The starting design is a 114-residue nanobody (VHH) with no reliable modelled position on its target, an acylphosphatase from the Parcubacteria group. All structures and binding effects described here are computed, not measured.

Target sequence: MKTRLECVISGKVQGVFFRDFIQERAFELGLTGLVSNRHDGTVSFIAEGEKPQLEKLLVAAQAGPARAEVTNIDMQWLEPIGEFFTFSVVAGRE

Starting binder sequence: QVQLVESGGGLVQAEGSLRLSCLVSGDIKLIIFMGWYRQAPGKQREFVARITSTGKVLYADSVRGRFTISKDNSKKTLYLQMGSLQPEDTAVYYCRLNSLGSYWGQGTQVTVSS

Here is the predicted structure of the unmutated complex.
Amino acid sequence: MKTRLECVISGKVQGVFFRDFIQERAFELGLTGLVSNRHDGTVSFIAEGEKPQLEKLLVAAQAGPARAEVTNIDMQWLEPIGEFFTFSVVAGRE
Amino acid sequence: QVQLVESGGGLVQAEGSLRLSCLVSGDIKLIIFMGWYRQAPGKQREFVARITSTGKVLYADSVRGRFTISKDNSKKTLYLQMGSLQPEDTAVYYCRLNSLGSYWGQGTQVTVSS
Repeated sequence: MKTRLECVISGKVQGVFFRDFIQERAFELGLTGLVSNRHDGTVSFIAEGEKPQLEKLLVAAQAGPARAEVTNIDMQWLEPIGEFFTFSVVAGRE
Repeated sequence: QVQLVESGGGLVQAEGSLRLSCLVSGDIKLIIFMGWYRQAPGKQREFVARITSTGKVLYADSVRGRFTISKDNSKKTLYLQMGSLQPEDTAVYYCRLNSLGSYWGQGTQVTVSS
């Protein structure tokens, strides 16, 4: 059964290849969605797929890439929309 | 079913010390990290410290060298040893468990008088 996970990631998370890290993990897990930088210094992502794979992406996001320092993740589990066909890194927005 | 209960807050003189505790209860399948956060009146909640399941620690710059985070897995308890307390440390302190879900305690008040 597919699910949707939306996260906002805080800490030293921009300028450390966080978005590329998330995209690589999501691709390996067969997940669709997007990841972007926000103007408040956070990274956000939306991912859709099977819940066990989304949980693995969440675990990876909390660890982050080597130079990241994650201090908080806000997460929301939602009904899937089915709007994504791949997992993209997108330009920052609020 | 997961519950976080903070204790150890109170009123303390500047330069004093307090030890906060956070007892974790319930069925927890995976812990990524646990942490302490604080919120002063009229301010946003801010990060204080966190410790990973393997014991790696991270501190906010404002508390580094004064505060020590630790855990006791056998007692399912997270600690924050706070030393050299200053009036600007006055806040409600919250325990948080980061796992596959978000869990917060109800908070414990720390008040540092001059």

Residues are numbered sequentially along each chain, without an antibody numbering scheme. CDR1, CDR2 and CDR3 are the binder's variable loops. Each variant is made from the best design so far, called the current lead, and compared with it.

## Variant 1: Asn98Tyr

Swap in Asn98Tyr and the design ends up a weaker predicted binder. A small amide in CDR3 becomes a bulky aromatic ring, but neither design can be placed reliably, so no contact explains the loss. The starting design remains the lead.

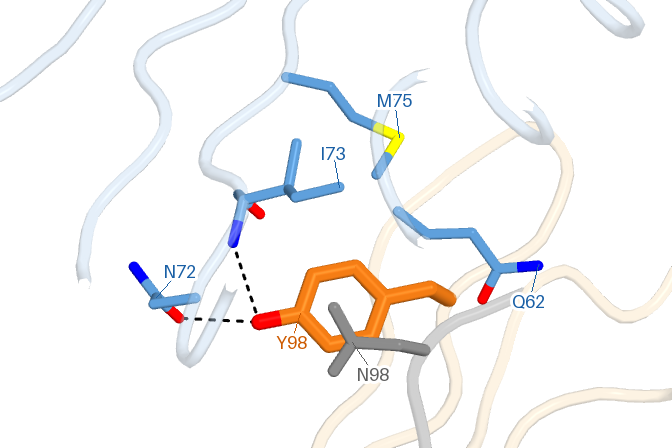
Asn98Tyr, with the old side chain in gray, the new one in orange, and target Gln62, Asn72, Ile73 and Met75 in blue. Each close-up shows one of several predicted models, with close polar atoms joined by dashes; only those that persist from model to model count as bonds in the text.

## Variant 2: Leu58Met

The predicted effect of Leu58Met on binding, judged against the current lead, is a reduction. This CDR2 change trades a branched hydrophobic side chain for a more flexible one. With the pose still unsettled, the cause is unclear, and the binder keeps leucine.

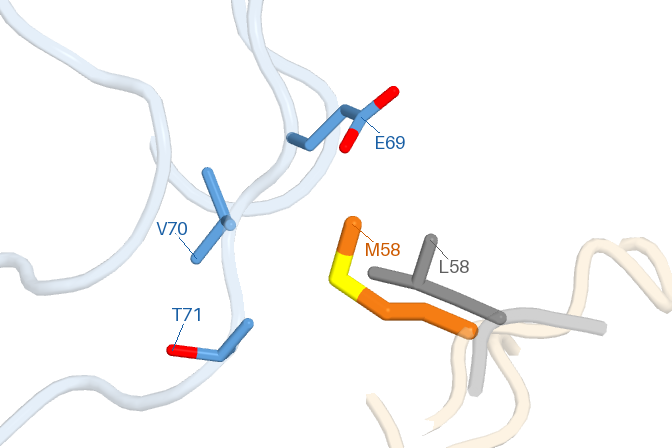
Binder Leu58Met with target Glu69, Val70 and Thr71.

## Variant 3: Ser102Gln

Consider Ser102Gln, which is predicted to improve binding. The binder now takes a definite pose, in which Gln102 of CDR3 hydrogen-bonds to the backbone of Met75 in a target strand. Glutamine reaches farther than serine, which may let its amide find that backbone. This variant becomes the current lead.

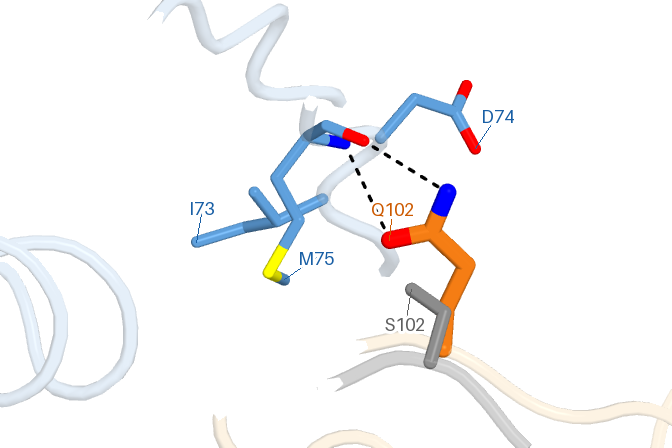
Ser102Gln with target Ile73, Asp74 and Met75.

## Variant 4: Asn98Arg

Swap in Asn98Arg and the design is expected to bind far more weakly. In the lead, binder Asn98 hydrogen-bonds to the backbone of target Ile73, whereas the variant has no dependable pose. The long, charged arginine probably fits poorly where a short amide meets the strand. Asn98 stays.

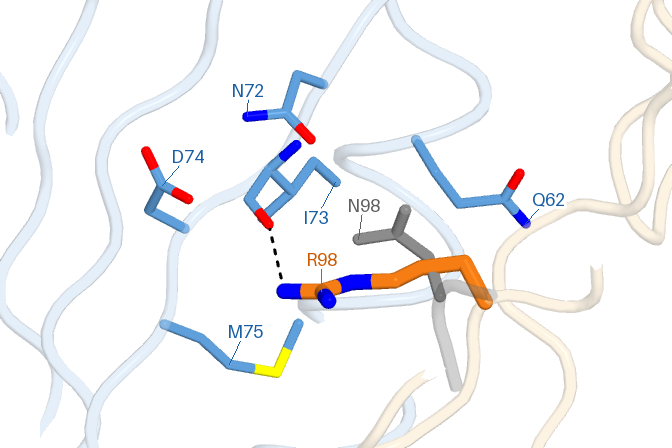
Asn98Arg with target Gln62 and Asn72 through Met75.

## Variant 5: Arg96His

The computed effect of Arg96His on binding is a large reduction. Arg96, at the base of CDR3, hydrogen-bonds to target Asn72 and the Ile73 backbone and forms a salt bridge with target Asp74. Histidine is shorter and mostly uncharged, so it is unlikely to reproduce this network. The pose becomes uncertain, and the change is dropped.

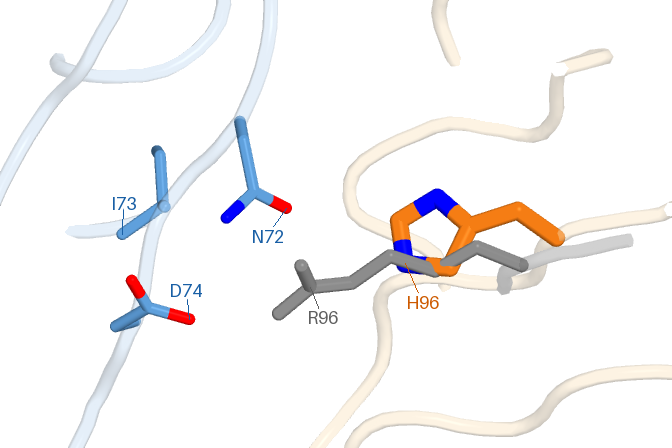
Arg96His with target Asn72, Ile73 and Asp74.

## Variant 6: Ile32Met + Phe33Leu

Consider Ile32Met + Phe33Leu, a pair that improves predicted binding. In CDR1, Ile32 rests against Gln62 of the target helix, and the longer Met32 also reaches target Val59. Leu33 only grazes target Gln62, Val70, Thr71 and Asn72, whereas Phe33 packed against all but Thr71.

Elsewhere, binder Tyr37 moves its hydrogen bond from the target's Thr71 backbone to Asn72, and binder Gln102 gains contact with target Asp74. Better coverage of the helix may outweigh looser packing at position 33, but neither change is tested alone. Both are carried forward.

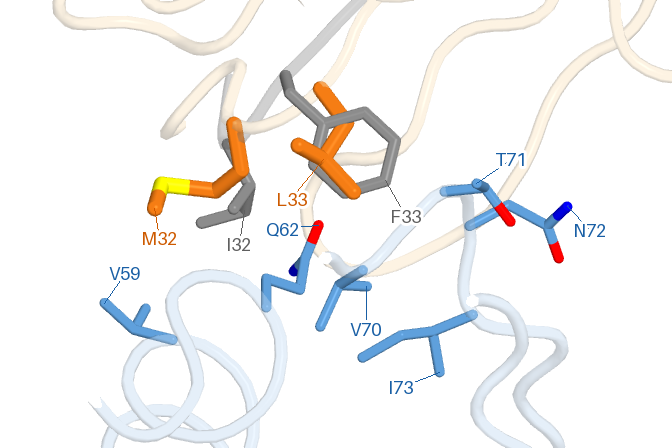
Ile32Met + Phe33Leu with target Val59, Gln62 and Val70 through Ile73.

## Variant 7: Arg50Ser + Asn98Val

Swap in Arg50Ser + Asn98Val and modelled binding ends up far weaker. In the lead, Arg50 of CDR2 and Asn98 of CDR3 hydrogen-bond to the target backbone at Val70 and Ile73, respectively. Serine lacks arginine's reach and valine's side chain cannot hydrogen-bond, so either could explain why the variant no longer docks convincingly. Neither is kept.

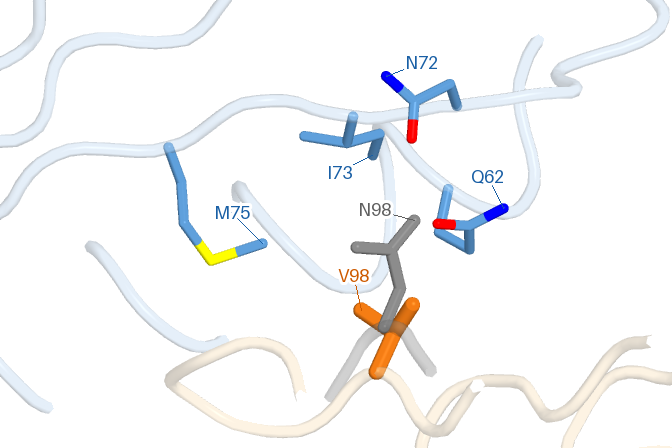
Asn98Val with target Gln62, Asn72, Ile73 and Met75.

## Variant 8: Met32Leu

The predicted effect of Met32Leu, judged against the current lead, is about neutral. Binder Leu32 keeps the contacts with target Val59 and Gln62 and adds target Leu58. Binder Leu33 and Asn98 gain packing against target Asn72 and Ile73, respectively, but the hydrogen bonds from binder Tyr37 to target Asn72 and from binder Ser99 to target Gln62 disappear. Gains and losses seem to cancel, and the lead retains Met32.

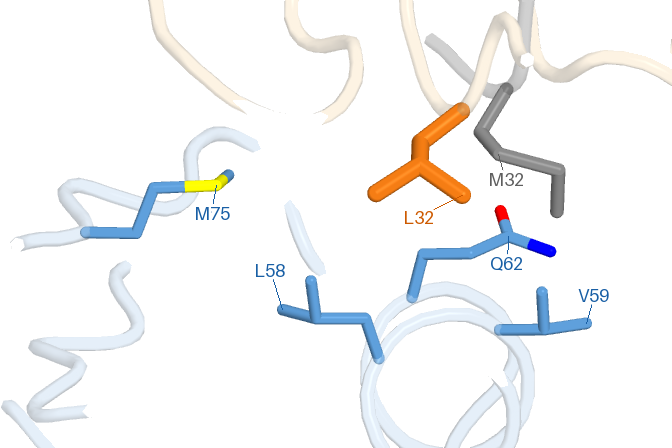
Met32Leu with target Leu58, Val59, Gln62 and Met75.

## Variant 9: Arg96Ile

Consider Arg96Ile, which is expected to worsen binding greatly. Isoleucine's hydrocarbon side chain can replace neither the salt bridge to target Asp74 nor the hydrogen bond to the Ile73 backbone, and no clear pose emerges. As with histidine, the likely problem is lost charge and reach. The lead keeps Arg96.

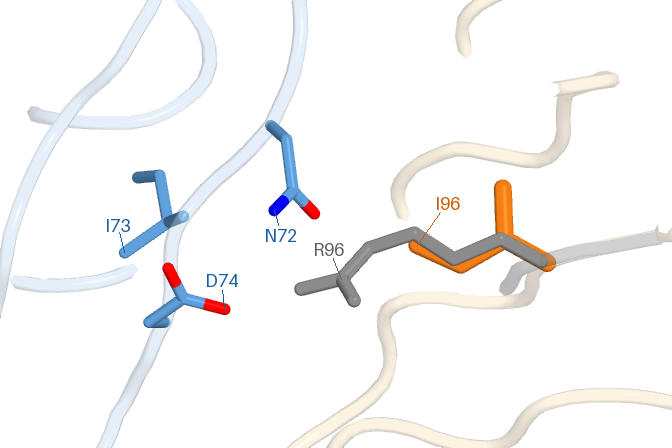
Arg96Ile with target Asn72, Ile73 and Asp74.

## Variant 10: Ser99Tyr

Swap in Ser99Tyr and the design ends up a much weaker predicted binder. Ser99 in CDR3 hydrogen-bonds to target Gln62 through its own backbone, which tyrosine could in principle also do. The contacts therefore do not explain why the pose becomes unreliable, although the large ring may crowd the interface or reshape the loop. Serine stays.

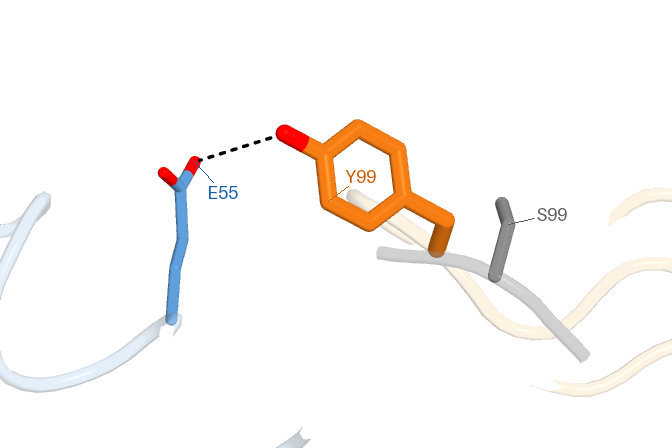
Ser99Tyr with target Glu55.

## Variant 11: Leu100Met + Gln102Val

The modelled effect of Leu100Met + Gln102Val on binding is a large reduction. In the lead's CDR3, Leu100 lies against target Glu55 and bonds through its backbone to target Trp77, while Gln102 lies along target Asp74 and Met75. Valine cannot supply glutamine's hydrogen bond to the Met75 backbone, a plausible reason for the loss of a settled pose, though methionine may contribute. Both changes are discarded.

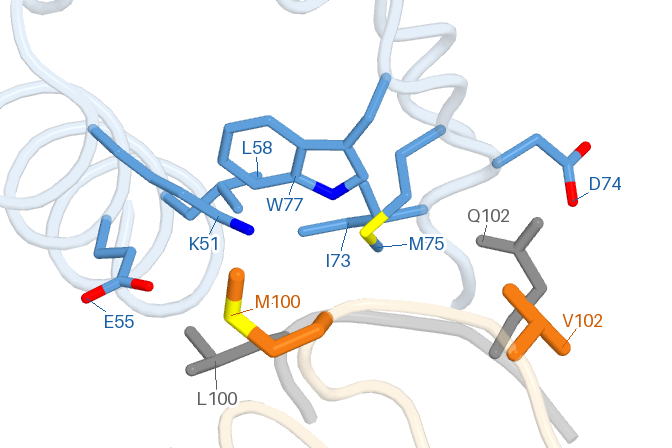
Leu100Met + Gln102Val with target residues including Glu55, Asp74, Met75 and Trp77.

## Variant 12: Ser99Arg + Leu100Tyr + Gly101Asn

Consider Ser99Arg + Leu100Tyr + Gly101Asn, which sharply worsens predicted binding. In the lead, this stretch of CDR3 uses its backbone to bond with target Gln62 and Trp77, and its Gly101 just brushes target Met75. The variant cannot be placed with confidence. Enlarging three neighbors at once may distort the loop, but their effects cannot be separated. The lead is unchanged.

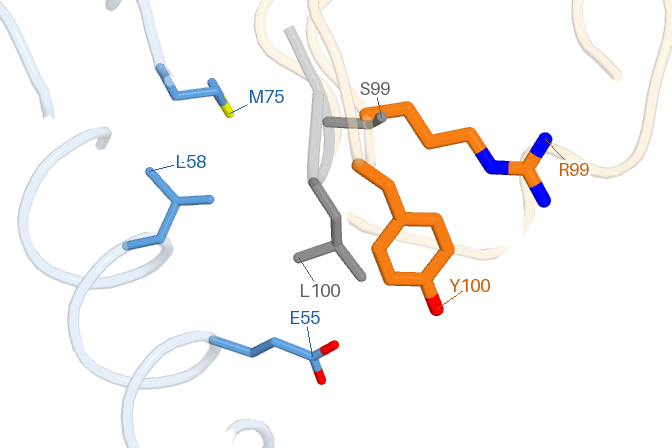
Ser99Arg and Leu100Tyr, laid onto the earlier design's pose, with target Glu55, Leu58 and Met75.

## Variant 13: Arg96Thr

Swap in Arg96Thr and the design is predicted to bind more weakly. A pose survives, but the short, neutral threonine makes no lasting contact, giving up arginine's hold on target Asn72, Ile73 and Asp74. Binder Tyr37 and Gln102 also lose their hydrogen bonds to that strand, suggesting that arginine helps align them. The penalty is milder than with histidine or isoleucine, but Arg96 again stays.

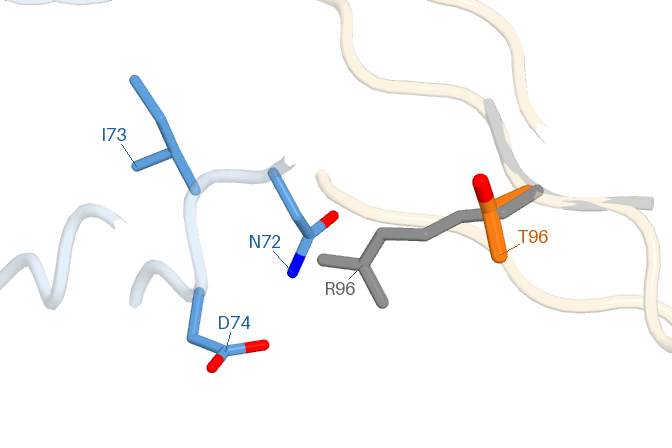
Arg96Thr with target Asn72, Ile73 and Asp74.

## Variant 14: Leu100Phe

The computed effect of Leu100Phe on binding is an improvement. Binder Phe100 preserves the contact with target Glu55 and the backbone hydrogen bond to target Trp77, and extends onto target Leu58 and Val59. The broad ring probably covers this hydrophobic part of the helix better than leucine does. Binder Arg50 also gains packing against target Thr71, while binder Gln102 loses its packing against target Met75. The variant becomes the current lead.

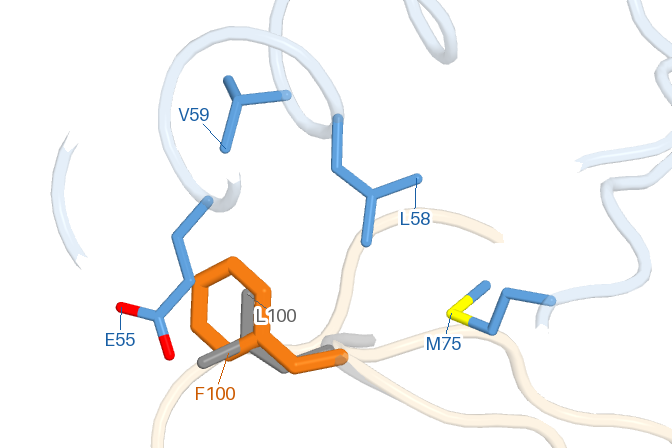
Leu100Phe with target Glu55, Leu58, Val59 and Met75.

## Variant 15: Lys29Arg + Leu33Phe + Gly101His

Consider Lys29Arg + Leu33Phe + Gly101His, which is expected to improve binding. In CDR1, Arg29 forms a salt bridge with target Glu55, where lysine had no consistent partner. Restored Phe33 contacts target Val70 and Asn72 as well as the Gln62 that leucine reached. In CDR3, His101 leans on target Trp77, whereas glycine only skimmed target Met75.

Binder Tyr37 returns its hydrogen bond to the target's Thr71 backbone, and binder Arg96 and Asn98 gain bonds to target Asn72 and Gln62, respectively. Binder Arg50 loses its packing against Thr71. Each change adds a plausible benefit, so none takes sole credit, and all three enter the lead.

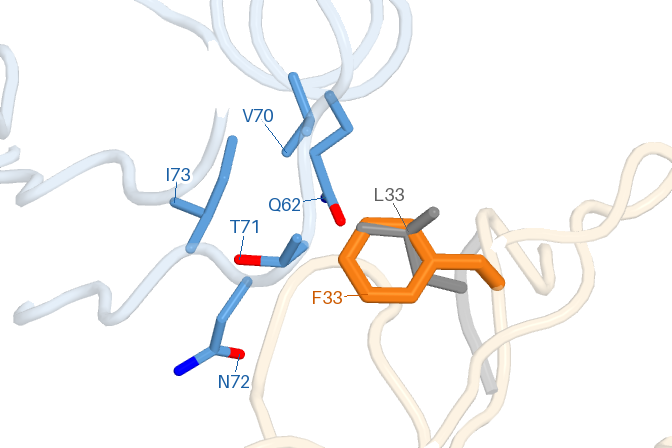
Leu33Phe with target Gln62 and Val70 through Ile73.

## Variant 16: Phe33Ser

Swap in Phe33Ser and predicted binding ends up far weaker. The ring spans target Gln62, Val70 and Asn72, but serine scarcely reaches Gln62, and binder Ser99 loses its backbone bond to that residue. New packing of binder Met32 against target Leu58 and binder Gln102 against target Met75 does not compensate. Since leucine served in earlier leads, the position appears to need hydrophobic bulk. Phe33 is retained.

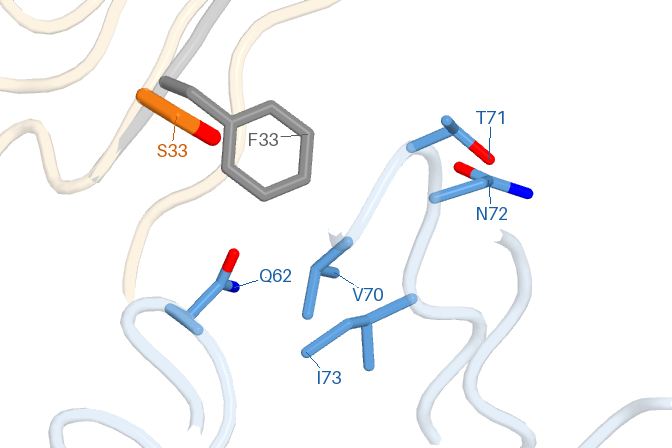
Phe33Ser with target Gln62 and Val70 through Ile73.

## Variant 17: Phe100Asn

The predicted effect of Phe100Asn on binding is a large reduction. Asparagine keeps the backbone hydrogen bond to target Trp77 but gives up the packing against target Glu55 and Val59. Binder Phe33 also loses contact with target Asn72, and binder Asn98 and Ser99 lose their bonds to target Gln62. A large nonpolar side chain here seems to steady the wider interface, and the lead keeps Phe100.

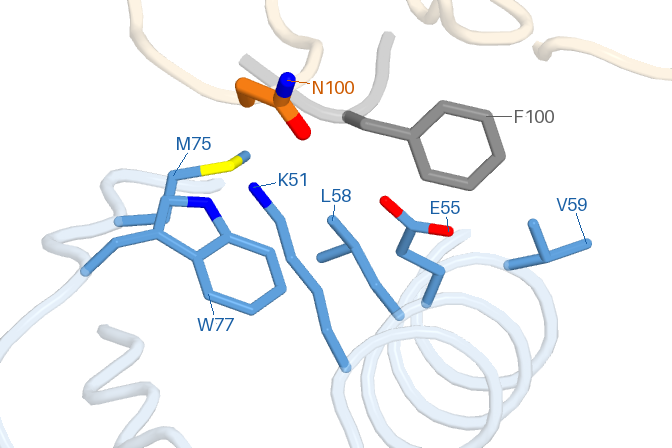
Phe100Asn with target residues including Glu55, Leu58, Val59 and Trp77.

## Variant 18: Arg50Met + Leu58Asn + Asn98Ser

Consider Arg50Met + Leu58Asn + Asn98Ser, which greatly worsens modelled binding. Methionine cannot donate arginine's hydrogen bond to the target's Val70 backbone. Asparagine puts a polar group where binder Leu58 rests on target Glu69, and serine may be too short to bridge target Gln62 and Ile73 as binder Asn98 does. Any of these could account for the lack of a trustworthy pose, and none is carried forward.

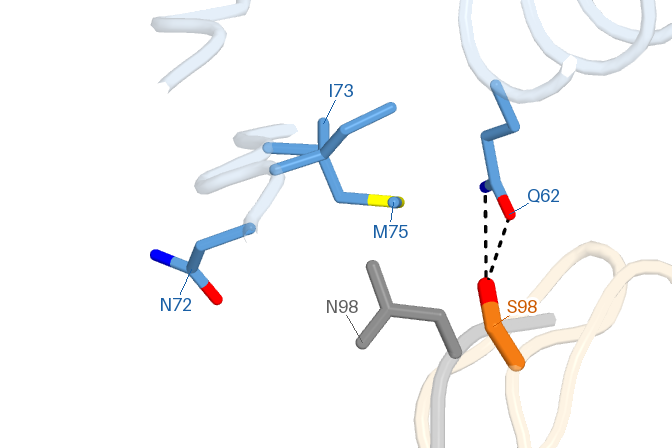
Asn98Ser with target Gln62, Asn72, Ile73 and Met75.

## The final design and what the target wants

The best design is variant 15, which is predicted to bind far better than the start. It carries Lys29Arg + Ile32Met + Leu100Phe + Gly101His + Ser102Gln, with position 33 back at its original phenylalanine.

Final binder sequence: QVQLVESGGGLVQAEGSLRLSCLVSGDIRLIMFMGWYRQAPGKQREFVARITSTGKVLYADSVRGRFTISKDNSKKTLYLQMGSLQPEDTAVYYCRLNSFHQYWGQGTQVTVSS

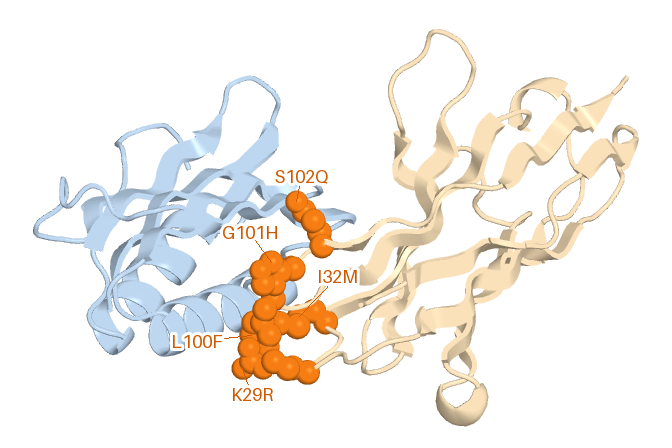
The final complex, with the target in pale blue, the binder in pale orange, and side chains that differ from the start as orange spheres.

Along the target's loop and strand from Val70 to Met75, the predictions favor polar side chains that reach the backbone. Binder Arg50, Tyr37 and Gln102 bond to it at Val70, Thr71 and Met75, respectively, and binder Arg96 and Asn98 at Ile73. Position 96 calls for arginine, whose charge also pairs with target Asp74, position 98 for a compact amide, and position 102 for a longer one. Binder Phe47 in the framework and Leu58 in CDR2 add packing against target Thr71 and Glu69.

Against the target helix from Glu55 to Gln62, the predictions favor hydrophobic bulk: phenylalanine at binder position 100, methionine or leucine at 32, and a large nonpolar residue such as phenylalanine at 33. Binder Arg29 facing target Glu55 and His101 against target Trp77 suit this arrangement, although their support comes only from a combined variant.

The predictions disfavor replacing the binder's Arg96 or Asn98, placing a bulky residue at position 99, and putting small polar side chains at 33 or 100.